The starting design is a nanobody that sits with all three CDR loops against its target, a CENP-V/GFA domain-containing protein from Hypocreomycetidae. Structures and binding effects throughout are computed, not measured in a laboratory.

Target: MDPNNVPYECYCHCGATAFKIHHPALKSTTSKPPAPVLSCDCSICAINGYLLIYVFRDQVEFIRGWDDLKNYEFASKTRDHKFCGVCGTSVAIDYRGLLKAGDVIGVNARVIQGVDIKTLNLEVFDGKAYQAQYNRQHK

Starting nanobody: QVQLVESGGGLVQAGGSLRLSCAASGFTSNVIFWAWYRQAPGKEREWVAAIILGSPSPKYADSVKGRFTISRDNAKNTVYLQMNSLKPEDTAVYYCYVHFNLSYWGQGTQVTVSA

This is the structural model for those sequences.
Amino acid sequence: MDPNNVPYECYCHCGATAFKIHHPALKSTTSKPPAPVLSCDCSICAINGYLLIYVFRDQVEFIRGWDDLKNYEFASKTRDHKFCGVCGTSVAIDYRGLLKAGDVIGVNARVIQGVDIKTLNLEVFDGKAYQAQYNRQHK
Amino acid sequence: QVQLVESGGGLVQAGGSLRLSCAASGFTSNVIFWAWYRQAPGKEREWVAAIILGSPSPKYADSVKGRFTISRDNAKNTVYLQMNSLKPEDTAVYYCYVHFNLSYWGQGTQVTVSA
């Protein structure tokens, strides 16, 4: 185990989905600065309120309900935007093998327990510059 | 325009070391996902190592664990692959890979490991 990683418990508001991750500390309780959290401004991230950290799938301990999450895909349809069908929580973006290096999961920091989102080391990511072209079906 | 330029390849004897570099340009934000792939003649391109923004826990293919180290320099928008204890079976063209909205590949750099 990487000594710089700390365990985090994650769950949606109703608790139907729960998992554990290991990630560098998100708060400055050590001599190191907090690990960055991406504040992406692309349309889906802005609307859903994503604050993103990234982990490799095989480094996640899935406890319950991951396979029951609902998926939203749009534009290139290369990613699952996972949300809880019970409480509506936007949980994660699942890249589902797109990256071949091992699956990567973008976890919404809002579902990480013991984290005060007002104290996160937010890094603005210009997602608008890189998001796929998308024509909204309903205007 | 996004460009990835690899360097640092060459000929080395078994047991030797090389350090590959990949410089990225044309991105307006930090790269989220870096990887190295390799392709030996007549074989499919295979993943070697990966690193993601915000995590110091890189991931490696089993065939290179303990011998290769991926690292990044965000200020230079550059990723590195330190290859130690090289073996003839490491001979391949090594490609830098970045994922954002699309997959971006470098041109490749040849690594040849002689017995």

Numbering is sequential along each chain, not by antibody convention. CDR1 reaches the target's F125 and Y130, and its F33 lies against the target's L99, A101 and V104. In CDR2, I52 covers the target's strand at Y54–F56, and K59 forms a salt bridge with target D58. CDR3 hydrogen-bonds to target R79 and Y130.

## Round 1

The predicted affinity class for F33W, L53D and Y97D is compromised. The pose shifts: binder W33 keeps target V104 but loses L99 and A101, while D53 gives up target L38. Both the bulkier ring and the added negative charges may contribute.

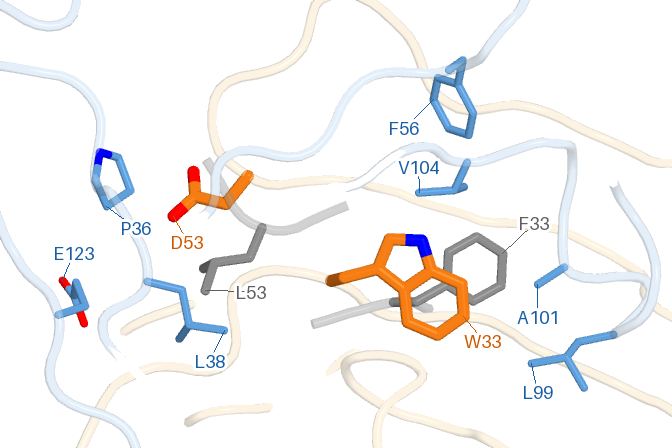
F33W and L53D near target L38, L99 and V104, with old side chains gray, new ones orange and target residues blue. The close-ups each come from a single predicted structure, whose polar contacts are dashed; some don't hold up in repeat predictions, and the text doesn't count them.

## Round 2

The computed affinity conferred by F33R, I52L and H99T trails far behind that of the running best. No reliable pose emerges, so contacts cannot explain the result, although arginine plausibly suits the nonpolar surroundings of binder position 33 poorly.

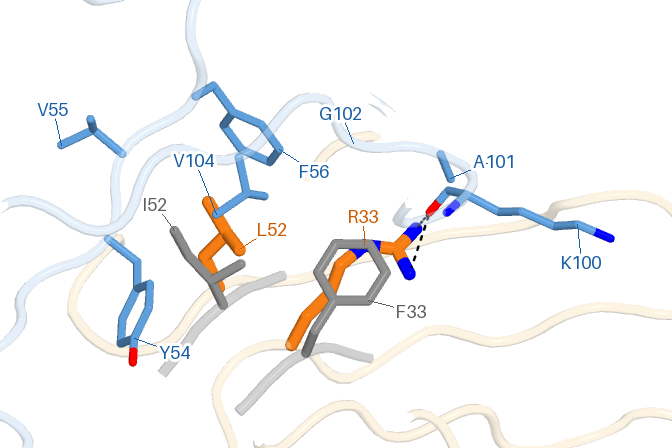
I52L and F33R with target Y54, F56, A101 and V104.

## Round 3

Relative to the running best, F33M and I52V are predicted to give a roughly equivalent binder. M33 retains target L99 and A101, and V52 retains target Y54, F56 and V104. Both sites seem to tolerate other nonpolar side chains, but the starting design stays.

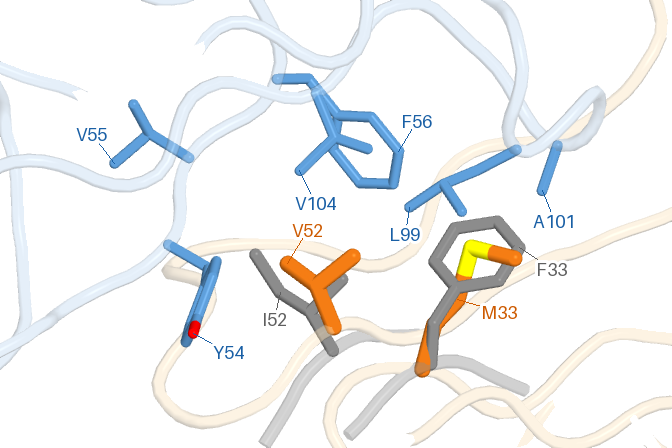
I52V and F33M with target Y54, F56, L99 and V104.

## Round 4

With N30P, I52L and G54L, the modelled binder appears to bind more tightly and becomes the running best. P30 forfeits a hydrogen bond to target E123, and L52 keeps the isoleucine's partners. Where glycine scarcely reached the target, binder L54 rests against P36, L38 and Y54, and its backbone hydrogen-bonds to target H23. Covering this nonpolar patch probably helps.

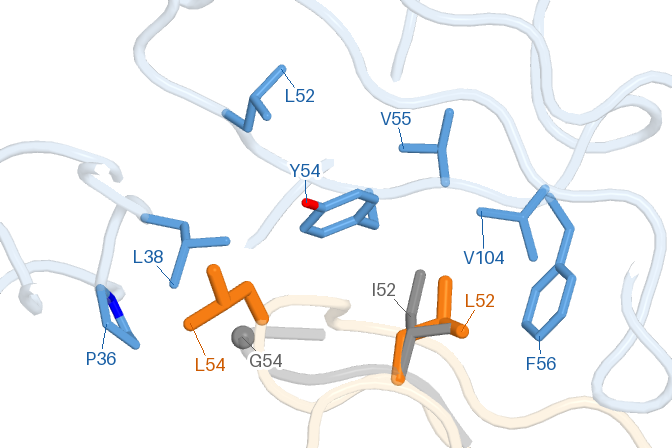
I52L and G54L with target P36, L38, Y54 and F56.

## Round 5

The predicted consequence of S29V, P56N and Y97Q is strengthened binding, and all three are carried forward. In a shifted pose, binder V29 trades a hydrogen bond to the target's D126 backbone for packing against Y130, while keeping F125. N56 lets go of target H22–P24, and Q97 leaves target K100 and A101. With these losses, the contacts only partly explain the gain.

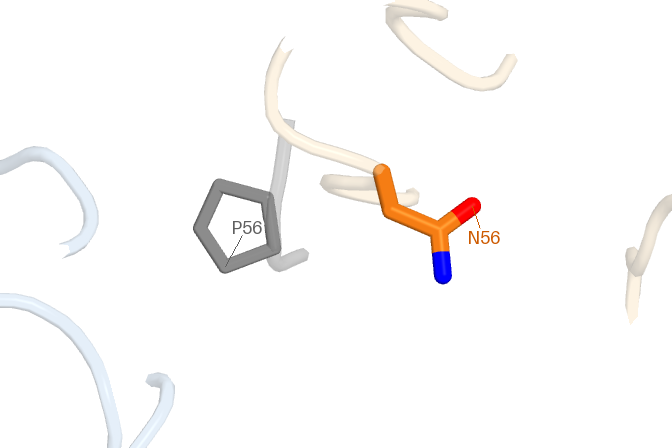
P56N, with the old binder laid onto the new pose and no target residue close enough to draw.

## Round 6

The P30F, L54Q and H99F variant is expected to keep about the same affinity, leaving the running best unchanged. Binder F30 exchanges target F125 for Y54, and F99 adds target Y95. Q54 sheds some packing but hydrogen-bonds to the target backbone at P36, L52 and Y54, perhaps in compensation.

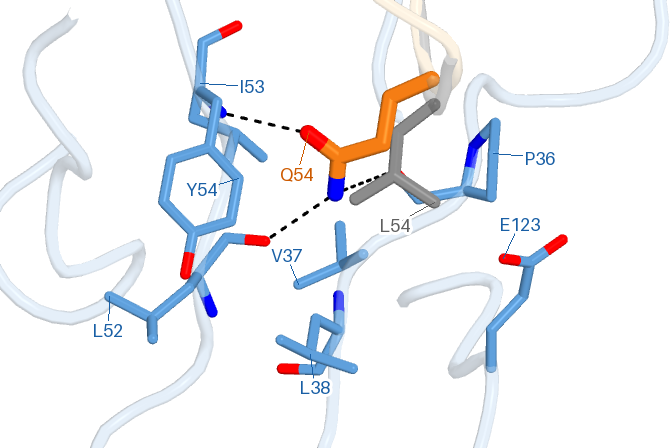
L54Q with target P36, L38, L52 and Y54.

## Round 7

For T28M, L53R and H99L, the predicted affinity class is improved, and this variant takes over as the running best. Binder positions 28 and 53 previously made no lasting contact. Now M28 lies against target Y130 and Q133, and R53 forms a salt bridge with target E123. The binder's L99 leans on target Y95, where histidine met target L99. Added packing and charge pairing may both contribute.

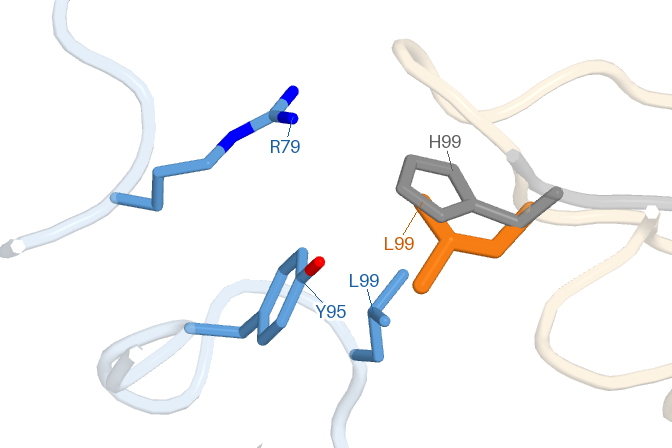
H99L with target R79, Y95 and L99.

## Round 8

The affinity predicted for F33Y, I51V and S55F falls far below that of the running best. Binder Y33 adds target F56 and V104, F55 spreads beyond target H23 and P24, and V51 remains peripheral. Yet the pose shifts, and binder M28, I32 and L54 each lose a partner. The added bulk may displace the loops.

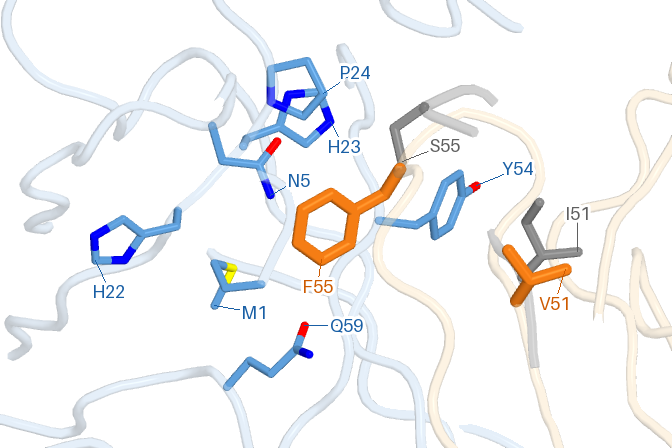
S55F and I51V with target H22, H23, P24 and Y54.

## Round 9

V29L, L52F and S57M make the nanobody a poorer predicted binder than the running best. F52 keeps the leucine's partners and M57 settles on target H23 and P24, but L29 loses target F125 and Y130. Leucine may be too large for position 29.

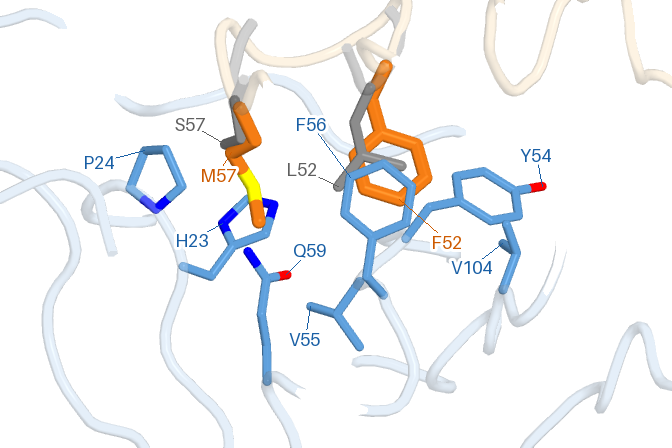
L52F and S57M with target H23, P24, Y54 and F56.

## Round 10

With L54E, N56F and P58Y, the binder appears in the model to bind far less tightly. Binder F56 picks up target D2, N4 and P24, while Y58 stays marginal. E54 retains only target P36 from the leucine's patch and brings negative charge close to target E123, a likely source of repulsion.

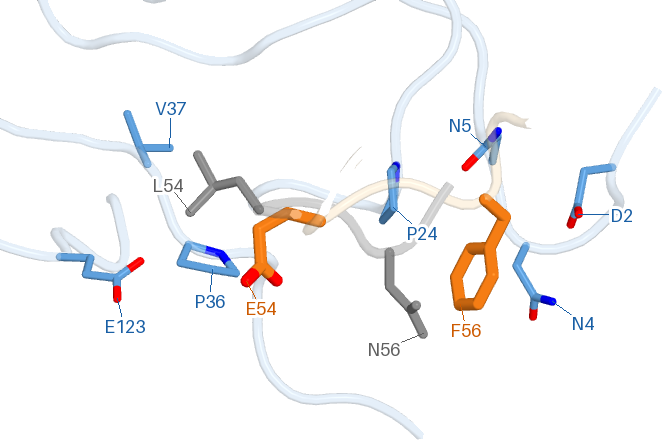
L54E and N56F with target D2, P24, P36 and E123.

## Round 11

The computed consequence of F33N and P58T is greatly weakened binding. Binder N33 exchanges target L99 and G102 for V104, and T58, like the proline, only grazes the target. Binder L54 also loses target V37, L38 and E123. A polar amide may sit badly at position 33, or losing proline may loosen CDR2.

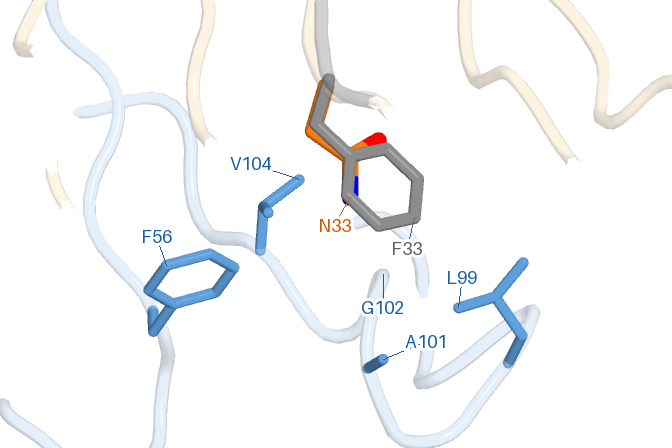
F33N with target F56, L99, G102 and V104.

## Round 12

The V29A and F33L variant gains predicted affinity and becomes the running best. A29 keeps target F125 and Y130. L33 holds target L99 and exchanges G102 for F56 and V104. Binder F27 takes over target Y130 and Q133 from M28 and also reaches Y134. The smaller side chains may let CDR1 seat better against this helix.

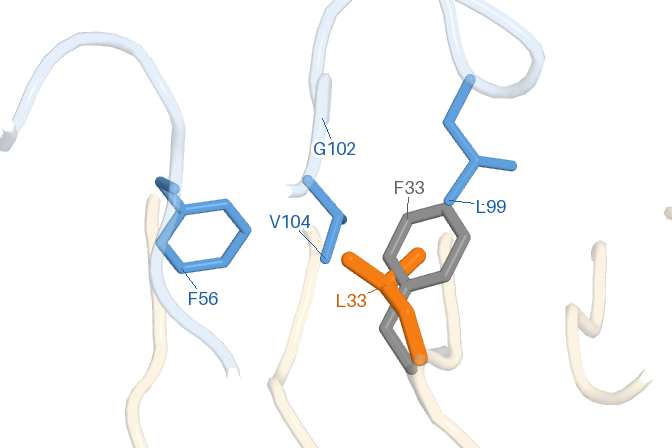
F33L with target F56, L99, G102 and V104.

## Round 13

With L54Q, S57D and Q97Y, the predicted affinity class is severely compromised. Binder D57 hydrogen-bonds to the target's N-terminal backbone and Y97 meets target L99, but F27 leaves the helix. Q54 keeps only target P36, without the hydrogen bonds seen in round 6, so its lost packing may go uncompensated.

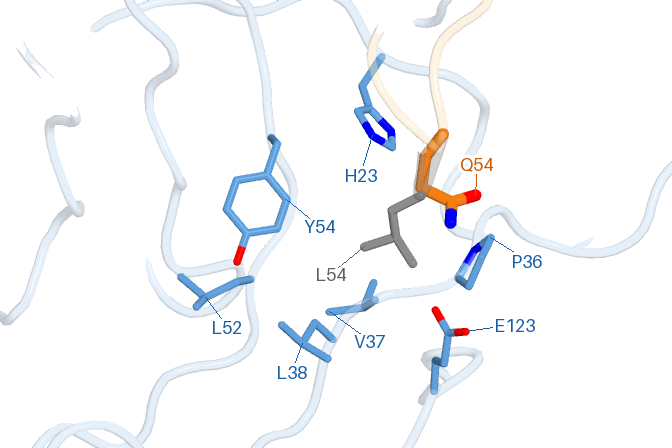
L54Q with target P36, V37, L38 and Y54.

## Round 14

The modelled affinity conferred by L52K, S57A and S103E lags far behind that of the running best. Binder K52 keeps target F56 and hydrogen-bonds to the Y54 backbone, but loses V55 and V104. A57 and E103 make only glancing contact. The pose shifts and binder F27 leaves the helix, possibly because the nonpolar site at 52 accommodates charge poorly.

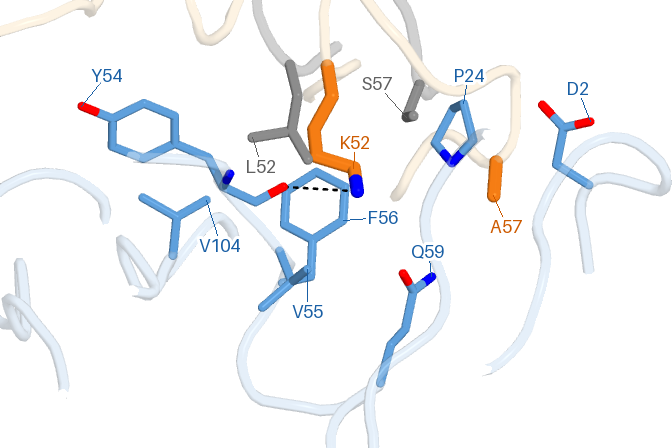
L52K and S57A with target Y54, V55, F56 and V104.

## Round 15

Relative to the running best, I32P, A50S and S57V yield a poorer predicted binder. S50 adds a hydrogen bond to the target's A101 backbone, and V57 settles against target P24 and F56. However, P32 loses target Y95 and binder L33 loses target L99, suggesting that proline disturbs CDR1.

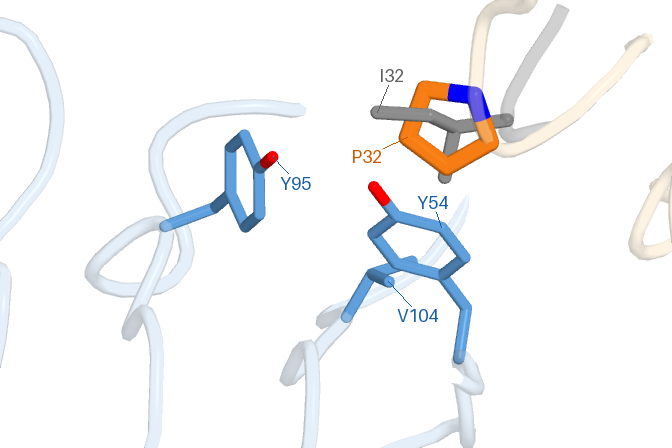
I32P with target Y54, Y95 and V104.

## What the predictions favor

The best design overall comes from round 12 and also carries the mutations of rounds 4, 5 and 7, except that alanine supersedes valine at 29. It is predicted to bind far better than the start, with a confidently modelled interface.

Final nanobody: QVQLVESGGGLVQAGGSLRLSCAASGFMAPVILWAWYRQAPGKEREWVAAILRLSNSPKYADSVKGRFTISRDNAKNTVYLQMNSLKPEDTAVYYCQVLFNLSYWGQGTQVTVSA

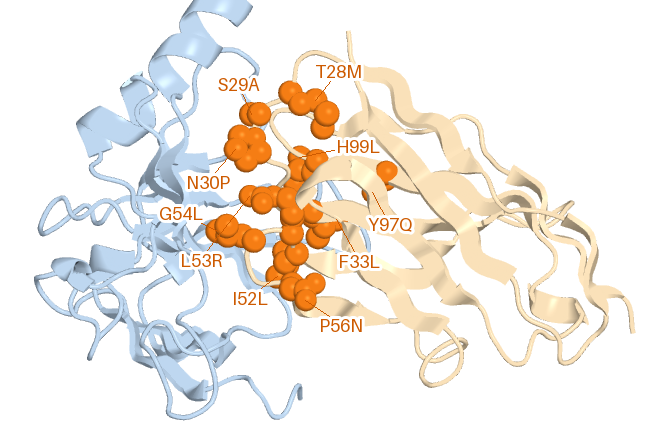
The final complex, with the target pale blue, the binder pale orange and side chains that differ from the start as orange spheres.

Because mutations arrive in groups, each positional preference is an inference. The predictions favor a core of medium-sized aliphatic side chains: binder I32 on target Y54 and Y95, L33 on target F56, L99 and V104, L52 on target Y54–F56, and L54 on target P36–L38. In CDR3, binder L99 covers target Y95, L98 and L99. Around this core, they favor alanine or valine at 29, an aromatic F27 against the target's Y130 helix, and positive R53 and K59 opposite target E123 and D58.

The predictions disfavor acidic residues at binder positions 53 and 54, tryptophan, tyrosine or polar residues at 33, lysine at 52 and proline at 32. Glutamine at 54 is unreliable. New peripheral contacts around positions 55–57 do not appear to repay disruption of the nonpolar core.